# Fitting a nanobody to the helical face of RsbW

How do you cover a surface that is greasy and charged at once? That was the problem posed by this site on the bacterial serine-protein kinase RsbW. Its helices placed aromatic rings and leucines beside acidic side chains, with a glycine-containing loop nearby. Covering hydrocarbon releases water favorably, but covering a carboxylate is costly unless something replaces the water it loses.

The target sequence: MKDEIIVPAIFENLSVIAEFLQEKIKQEHLASRKAWELLLVTDEICSHIIQFRKYDKTIDKLKIIWKAFPDMVEIIIETNGIPFNPLELNSPEDKKEEEEESLGGMGIHLVKKMVDEIKYIRTNNSNILRLKKYRRSVRNKYDK

The starting binder, a nanobody of 112 residues: EVQLVESGGGLVQAGGSLRLSCVASGIPIRHLRLAWYRQPPGNERDWVATILLGMTDYADSVKGRFTVSRDNAKNTLYLQMNSLEPEDTATYYCWDRYRNIWGQGTLVTVSS

This is the structural model for those sequences.
């Protein structure tokens, strides 16, 4: 019945997050591609937060909040620790030149293209990421 | 800790088939995010295939010929390679993206 979970920030719990989101997404009847994109983006972002624990051990938990609205769904990822935007790369020059990496070597910048809106907020000693995905595309196949 | 071990490589004639295995140890495979890469002789590693959260994707050069799959009960990732070409000759690696762990590789040689 809860629209949120809190899990320890370890790689094993990415499966728990994915299962939680799969159950929520199933209730919303989203297209399979949109559902997969939400799961992938969340998985990638949470993995970056977990990887960042090598620099900040005070990160110990991930809170995932699901919200559904008539026209869109929203996922909120909240974690503690020092200010850290998981959307940013630490060494951008060399990694940005690795542009032909597709799904197999996907970087966080490629994953950002899979949601309609994504914003980072730092407040109340928490790092908060808000992901939005609209249920219906406004423009399909415009860049043929 | 987490280890990945590839097997199933060998010598095969062009047009033939081969199935590679990547056995994970130290953690159930469902907690890993795995992909196949290959390194042709004298070249850099190239992405081959990914299975991620129930969906698969492939490099254009192998699409339609290669199939990636996963067996959670056997803790194993597979790469089925059909219609092999000499250009597929490479050492094949499996890779966990989040821990940045590679296997030791398995050599595939495709002769004409």
């Amino acid at each position: 019945m809860k629209d949120e979970i809190i899990v320890p920030a370890i790689f094993e719990n990415l499966s728990v997050i994915a299962e939680f989101l799969q159950e929520k997404i199933k209730q919303e009847h989203l297209a399979s591609r949109k559902a997969w994109e939400l799961l992938l983006v969340t998985d990638e972002i949470c993995s970056h937060i977990i990887q960042f624990r090598k620099y900040d051990k005070t990160i110990d938990k991930l809170k995932i909040i699901w919200k559904a609205f008539p026209d869109m769904v929203e996922i909120i990822i909240e974690t503690n620790g020092i200010p850290f935007n998981p959307l940013e790369l630490n060494s951008p020059e060399d990694k940005k030149e690795e542009e032909e990496e597709s799904l197999g070597g996907m970087g966080i910048h490629l994953v950002k293209k899979m949601v309609d809106e994504i914003k980072y907020i730092r407040t109340n000693n928490s790092n908060i990421l808000r992901l939005k995905k609209y249920r219906r595309s406004v423009r399909n196949k415009y860049d043929k | 800790e987490v280890q990945l071990v590839e097997s199933g490589g060998g010598l095969v004639q062009a047009g033939g088939s081969l199935r590679l295995s990547c056995v994970a140890s130290g953690i159930p495979i469902r907690h890993l995010r795995l992909a196949w890469y290959r390194q042709p002789p004298g070249n850099e590693r190239d992405w081959v295939a990914t299975i991620l959260l129930g969906m698969t994707d492939y490099a254009d050069s192998v699409k339609g010929r290669f199939t990636v799959s996963r067996d959670n009960a056997k803790n194993t990732l597979y790469l089925q390679m059909n219609s092999l070409e000499p250009e597929d000759t490479a050492t094949y690696y499996c890779w966990d993206r989040y821990r940045n762990i590679w296997g030791q590789g398995t050599l595939v040689t495709v002769s004409s």

Every structure and binding effect you will meet here was predicted by computation, and none was measured. Residues are numbered sequentially along each chain, not by an antibody scheme. Each mutant was built from the best design so far, the incumbent, and compared with it.

## 1. Position 31

Let's begin in CDR1, where changing histidine 31 to serine was predicted to be damaging. His31 had rested against the target's Glu12 and made hydrogen bonds to that residue's backbone and to Ser15. The mutant could not be placed with confidence. Serine can form hydrogen bonds too, but it was probably too short to stand in for the ring.

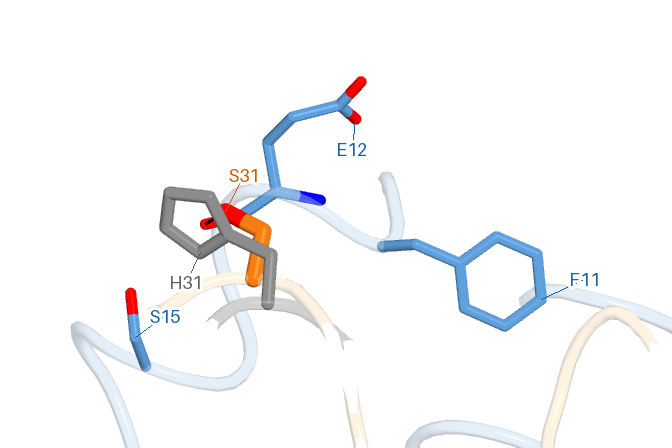
Histidine 31 to serine near the target's Phe11, Glu12 and Ser15, with the old side chain gray, the new one orange and target residues blue. Each close-up shows one of several predicted models, with close polar atoms joined by dashes; only those that persist from model to model count as bonds in the text.

## 2. Positions 35 and 99

Alanine 35 to arginine, together with arginine 99 to phenylalanine, was predicted to be severely damaging. Ala35, in CDR1, had no steady contact with the target, while Arg99, in CDR3, lay against the target's Phe11. No reliable complex emerged. A long, charged side chain may have found no room at 35, but we cannot divide the blame.

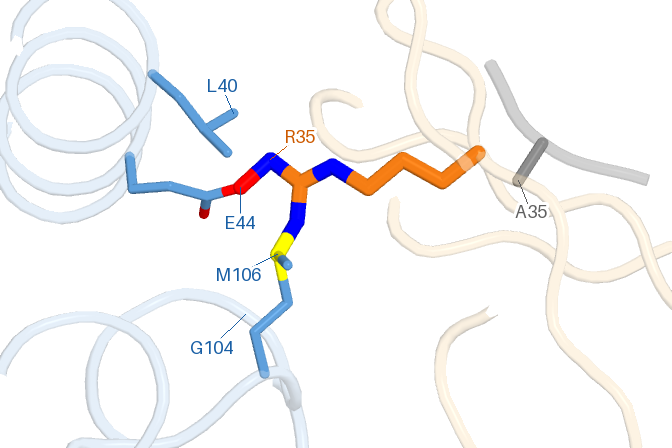
Alanine 35 to arginine, with the target's Leu40, Glu44, Gly104 and Met106.

## 3. Positions 27 and 98

Next came isoleucine 27 to valine with tyrosine 98 to isoleucine, a pair predicted to be tolerated, with essentially no net change. The shorter Val27, in CDR1, gave up contact with the target's Glu12. In CDR3, Tyr98 had touched the target's Phe11, Leu14, Asp43 and Ser47, and hydrogen-bonded to Asp43, Glu44 and, through its backbone, Gln51. Ile98 kept only Phe11 and Leu14.

How could so much be spared? The nanobody shifted, losing some other contacts but bringing its Arg33, Thr50 and Leu52 against the target's Asp43, Trp36 and Leu39, respectively. That may have compensated. Without a gain, the starting design remained the incumbent.

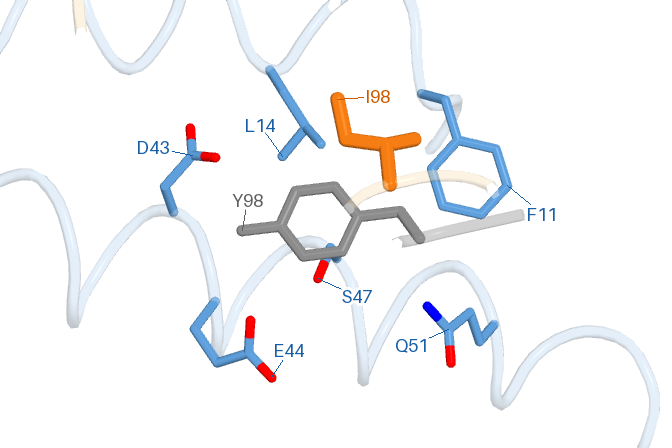
Tyrosine 98 to isoleucine among the target's Phe11, Leu14, Asp43, Glu44, Ser47 and Gln51.

## 4. Position 57

In CDR2, aspartate 57 to serine was predicted to be damaging. Asp57 had leaned on Leu103 in the target's loop, and the mutant's placement was uncertain. That contact alone hardly explained why a carboxylate should be preferred.

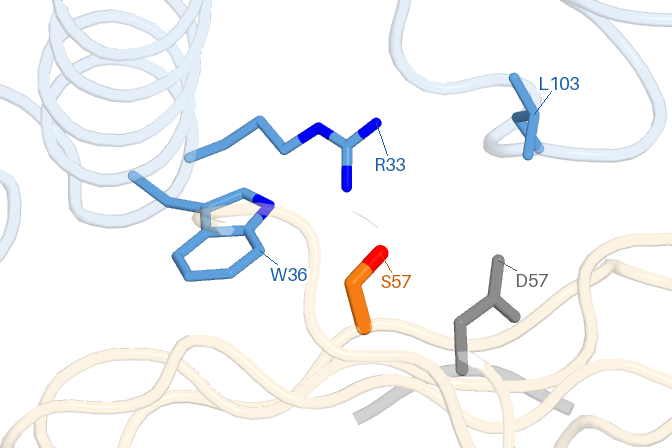
Aspartate 57 to serine, with the target's Arg33, Trp36 and Leu103.

## 5. Positions 33 and 98

Combining arginine 33 to lysine with tyrosine 98 to arginine was also predicted to be damaging. The binder's Arg33, in CDR1, had formed a salt bridge with the target's Asp43. Lysine kept the charge but lacked arginine's broad hydrogen-bonding group, while Arg98 put a charge where a ring had met the target's Phe11 and Leu14. Either could have contributed, and no dependable model settled the matter.

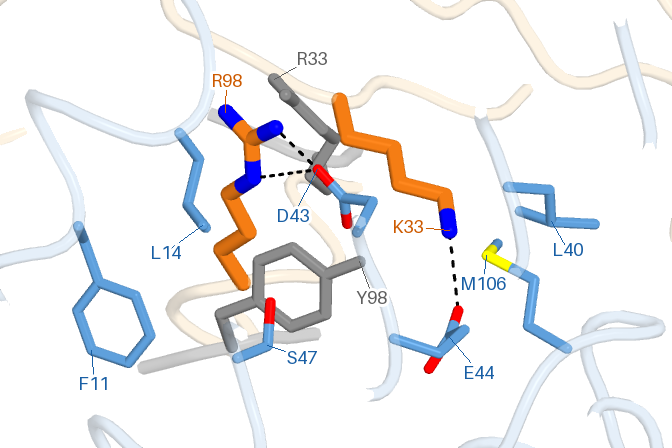
Tyrosine 98 to arginine and arginine 33 to lysine, with the target's Phe11, Leu14, Leu40, Asp43, Glu44, Ser47 and Met106.

## 6. Positions 33 and 97

Arginine 33 to leucine plus arginine 97 to leucine gave a mutant in which the change was predicted to be heavily damaging. Arg97, in CDR3, had paired with the target's Glu44 and hydrogen-bonded to the backbone of Met106. So both neighboring acids, Asp43 and Glu44, were offered hydrocarbon in place of a countercharge. That plausibly explained why no convincing complex was found.

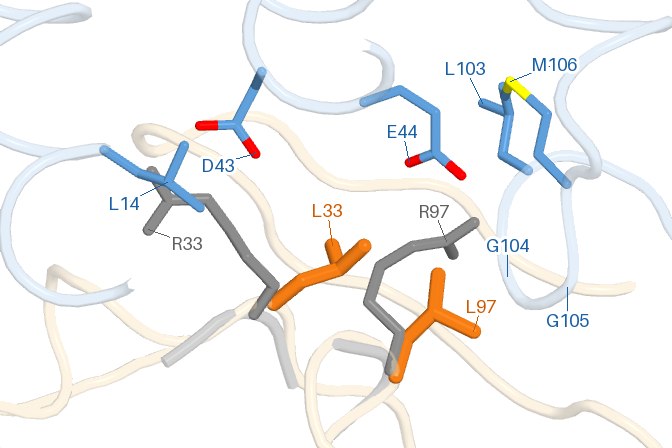
Arginine 97 to leucine and arginine 33 to leucine, laid onto the earlier design's pose, with the target's Leu14, Asp43, Glu44 and Leu103 through Met106.

## 7. Positions 27 and 98

Isoleucine 27 to valine returned, now with tyrosine 98 to aspartate, and the pair was predicted to be severely damaging. Recall that mutant 3 also carried Val27, so the difference between them was aspartate versus isoleucine at 98. The binding geometry was unresolved, but aspartate would have covered the target's Phe11 and Leu14 poorly and brought negative charge toward Asp43 and Glu44.

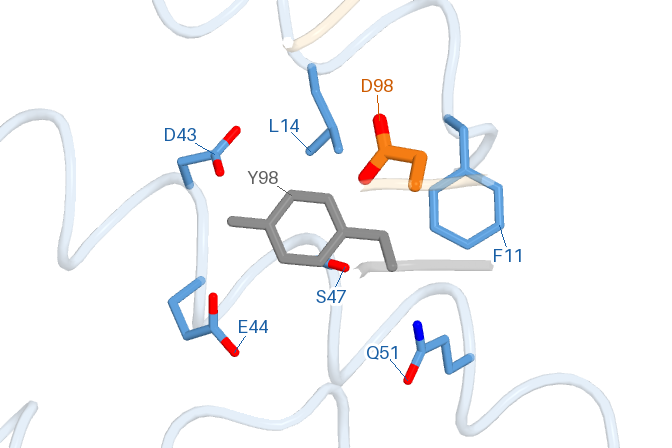
Tyrosine 98 to aspartate among the target's Phe11, Leu14, Asp43, Glu44, Ser47 and Gln51.

## 8. Position 97

On its own, arginine 97 to tyrosine was predicted to be strongly damaging. Tyrosine could not reproduce the salt bridge to the target's Glu44, and its rigid ring may have fitted badly where arginine had reached the Met106 backbone. With no trustworthy structure, charge and shape could not be separated.

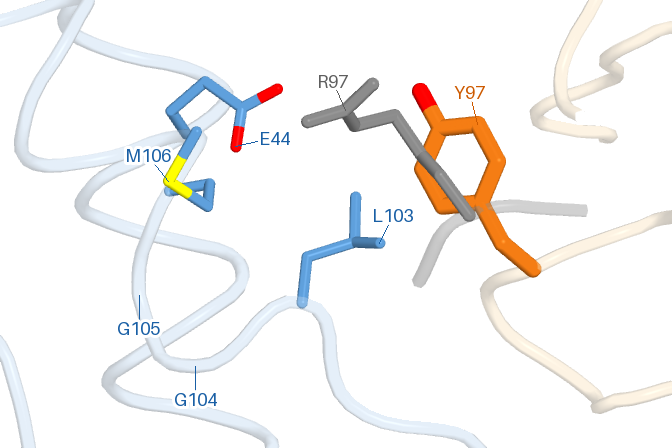
Arginine 97 to tyrosine, with the target's Glu44 and Leu103 through Met106.

## 9. Position 99

What about arginine 99 to lysine? It was predicted to be damaging, and it left the nanobody's position in doubt. The charge was unchanged, so perhaps arginine's flat end had suited the ring of the target's Phe11 better than lysine's compact tip.

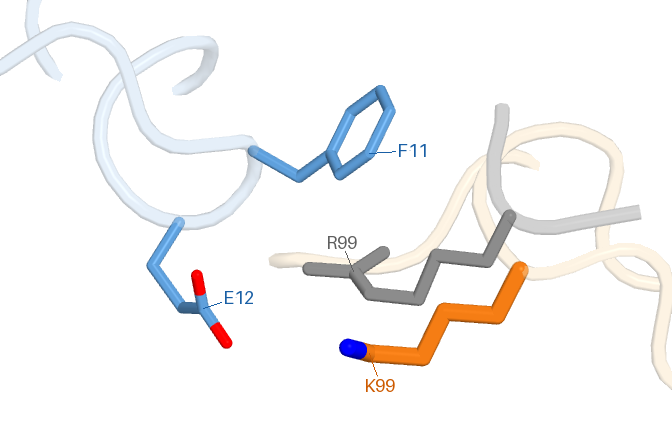
Arginine 99 to lysine beside the target's Phe11 and Glu12.

## 10. Position 57

Aspartate 57 to tyrosine was predicted to be very damaging. You might have expected a ring to suit the target's Leu103, which Asp57 had touched, yet no clear binding mode emerged. Both a smaller and a larger neutral residue had now fared worse, suggesting that the charge mattered. The starting design was still the incumbent.

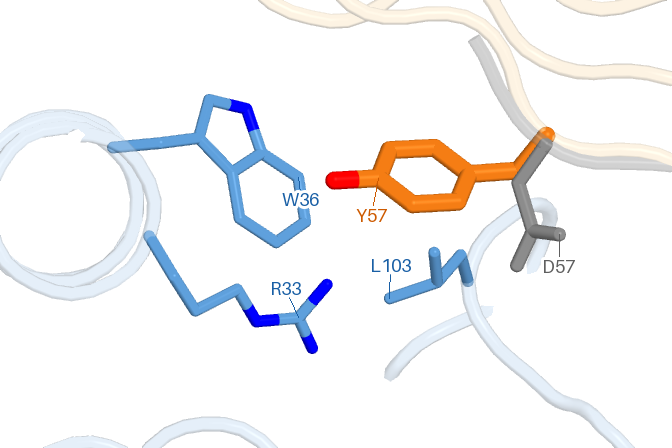
Aspartate 57 to tyrosine, laid onto the earlier design's pose, with the target's Arg33, Trp36 and Leu103.

## 11. Position 54

Staying in CDR2, glycine 54 to serine was predicted to be highly advantageous. Gly54 had no steady target contact, and Ser54 only grazed the target's Gln22, which seemed too little to explain the gain.

But the whole nanobody had shifted. Its Thr50 and Leu52 now lay against the target's Trp36, and Leu52 traded Leu40 for Leu39. Framework Trp47 left the target's Gly104, and Arg30 lost its backbone hydrogen bond to the target's Ser15. Serine restricts a backbone more than glycine does, so it may have favored a loop shape that covered Trp36 better. This mutant became the incumbent.

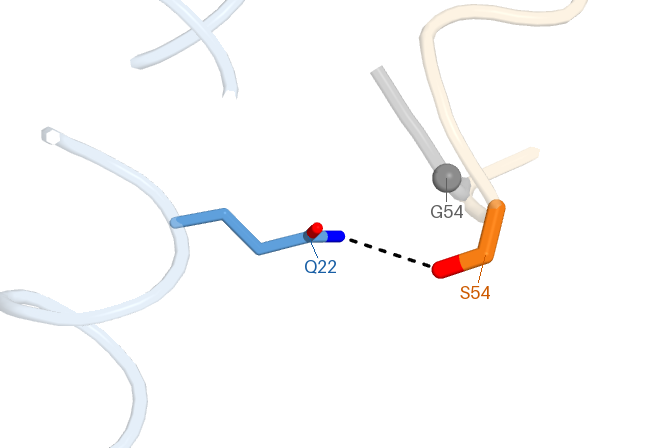
Glycine 54 to serine near the target's Gln22, with the old binder laid onto the new pose.

## 12. Position 97

With Ser54 in place, arginine 97 to glutamate was predicted to be damaging. The salt bridge to the target's Glu44 gave way to two negative charges close together, which presumably repelled. The binder's Leu52 regained contact with the target's Leu40, but the mutant still fell short.

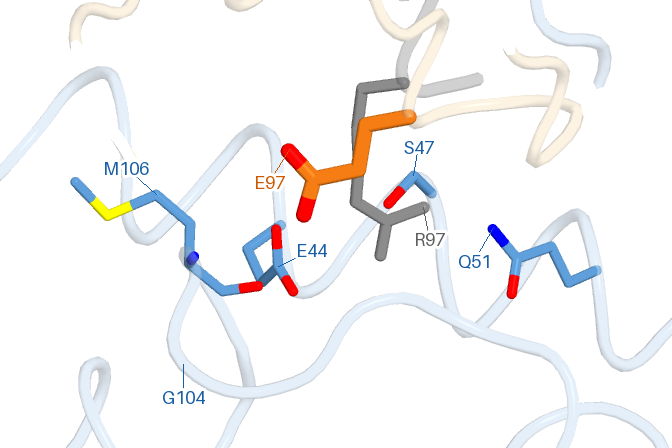
Arginine 97 to glutamate, with the target's Glu44, Ser47, Gln51, Gly104 and Met106.

## 13. Position 30

Back in CDR1, arginine 30 to isoleucine was predicted to be severely damaging. Arg30 had only brushed the target's Ser15 and Glu19, yet the mutant had no credible docked arrangement. Those light contacts did not account for so large a loss. Longer-range attraction or an effect on loop shape remained possibilities.

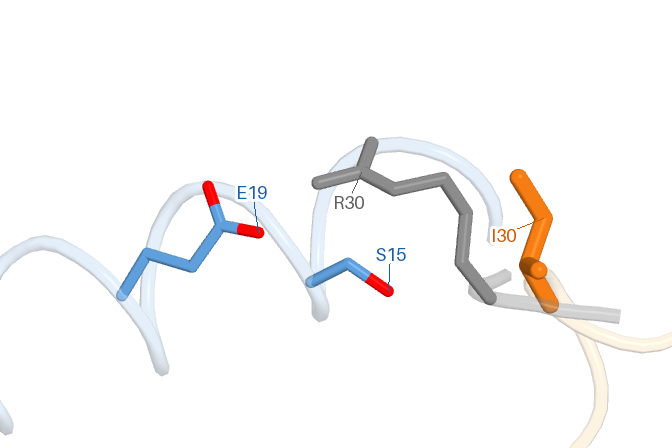
Arginine 30 to isoleucine near the target's Ser15 and Glu19.

## 14. Positions 52 and 97

Leucine 52 to threonine, paired with arginine 97 to asparagine, was predicted to be deeply damaging. Leu52, in CDR2, had nestled against the target's Trp36, Leu39 and Asp43, and threonine offered less hydrocarbon. Asparagine was too short and lacked the charge to replace Arg97's bridge to the target's Glu44. The complex could not be modelled reliably, and either loss may have mattered.

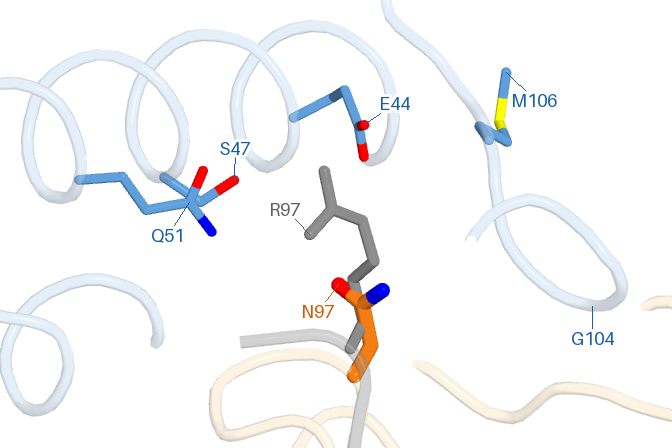
Arginine 97 to asparagine, with the target's Glu44, Ser47, Gln51, Gly104 and Met106.

## 15. Positions 53 and 99

Together, leucine 53 to phenylalanine and arginine 99 to proline were predicted to be strongly damaging. In the incumbent, Leu53 of CDR2 had met the target's Ala18, Glu19 and Gln22, whereas Phe53 lay along Leu14, Ser15 and Ala18. Arg99 had touched the target's Phe11 and formed a salt bridge with Glu12, and proline kept neither contact.

Hydrogen bonds from the binder's Asp57 to Trp36 and from its Tyr98 backbone to Gln51 also disappeared. New contacts, from Leu52 to the target's Leu40 and from Arg97 to the target's Glu97, evidently did not compensate. Proline may have distorted CDR3, though neither mutation was tested alone.

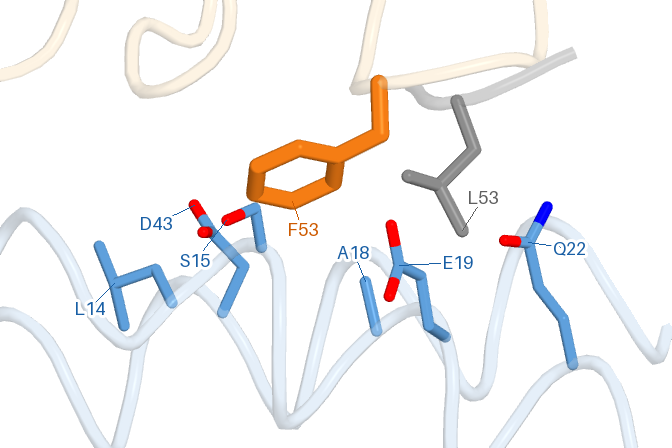
Leucine 53 to phenylalanine, with the target's Leu14, Ser15, Ala18, Glu19, Gln22 and Asp43.

## 16. Positions 54 and 99

Serine 54 to asparagine with arginine 99 to tyrosine was predicted to be advantageous. Where serine had grazed the target's Gln22, the longer asparagine made a hydrogen bond. Tyr99 gave up the salt bridge to the target's Glu12 but stayed against Phe11, and the binder's Arg97 gained a hydrogen bond to the target's His48. An amide pair and a ring beside a ring both made chemical sense, but neither mutation could take sole credit. This mutant replaced the incumbent.

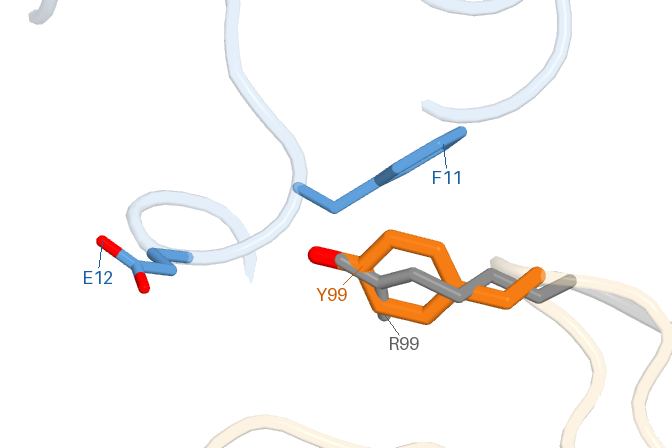
Arginine 99 to tyrosine beside the target's Phe11 and Glu12.

That last mutant was the best overall, and was predicted to be far better than the start, with a confidently modelled interface. It differed by just two mutations, glycine 54 to asparagine and arginine 99 to tyrosine.

The final sequence: EVQLVESGGGLVQAGGSLRLSCVASGIPIRHLRLAWYRQPPGNERDWVATILLNMTDYADSVKGRFTVSRDNAKNTLYLQMNSLEPEDTATYYCWDRYYNIWGQGTLVTVSS

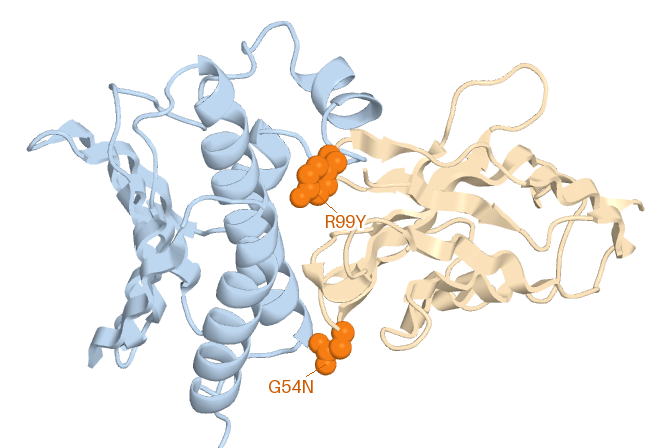
The whole final complex, with the target pale blue, the binder pale orange and side chains that differ from the start as orange spheres.

So what did this target want? First, the predictions favored arginines at binder positions 33 and 97, facing the acidic pair Asp43 and Glu44. In the final model Arg33 bridged to both acids, and Arg97 to Glu44. Every mutant that replaced either arginine fared worse, although 33 was never changed alone.

Second, they favored covering the two hydrophobic patches. The binder's Thr50, Leu52 and Met55 gathered on the target's Trp36, with the latter two also reaching Leu39. Tyr98 and Tyr99 met the target's Phe11, and Tyr98 extended to Leu14. Isoleucine at 98 was tolerated alongside Val27, while mutants with a charge at 98 lost ground.

Third, they favored particular polar partners around the rim: His31 for the target's Glu12 and Ser15, a small neutral polar residue at 54 near Gln22, and Asp57, which in the final model formed a salt bridge with the target's own Arg33. The binder's Tyr37 and Trp95 rested against Gly104 in the target's loop.

What the predictions argued against was negative charge at 97 or 98, neutral replacements for Asp57, and treating a lightly engaged residue such as the binder's Arg30 as free to change.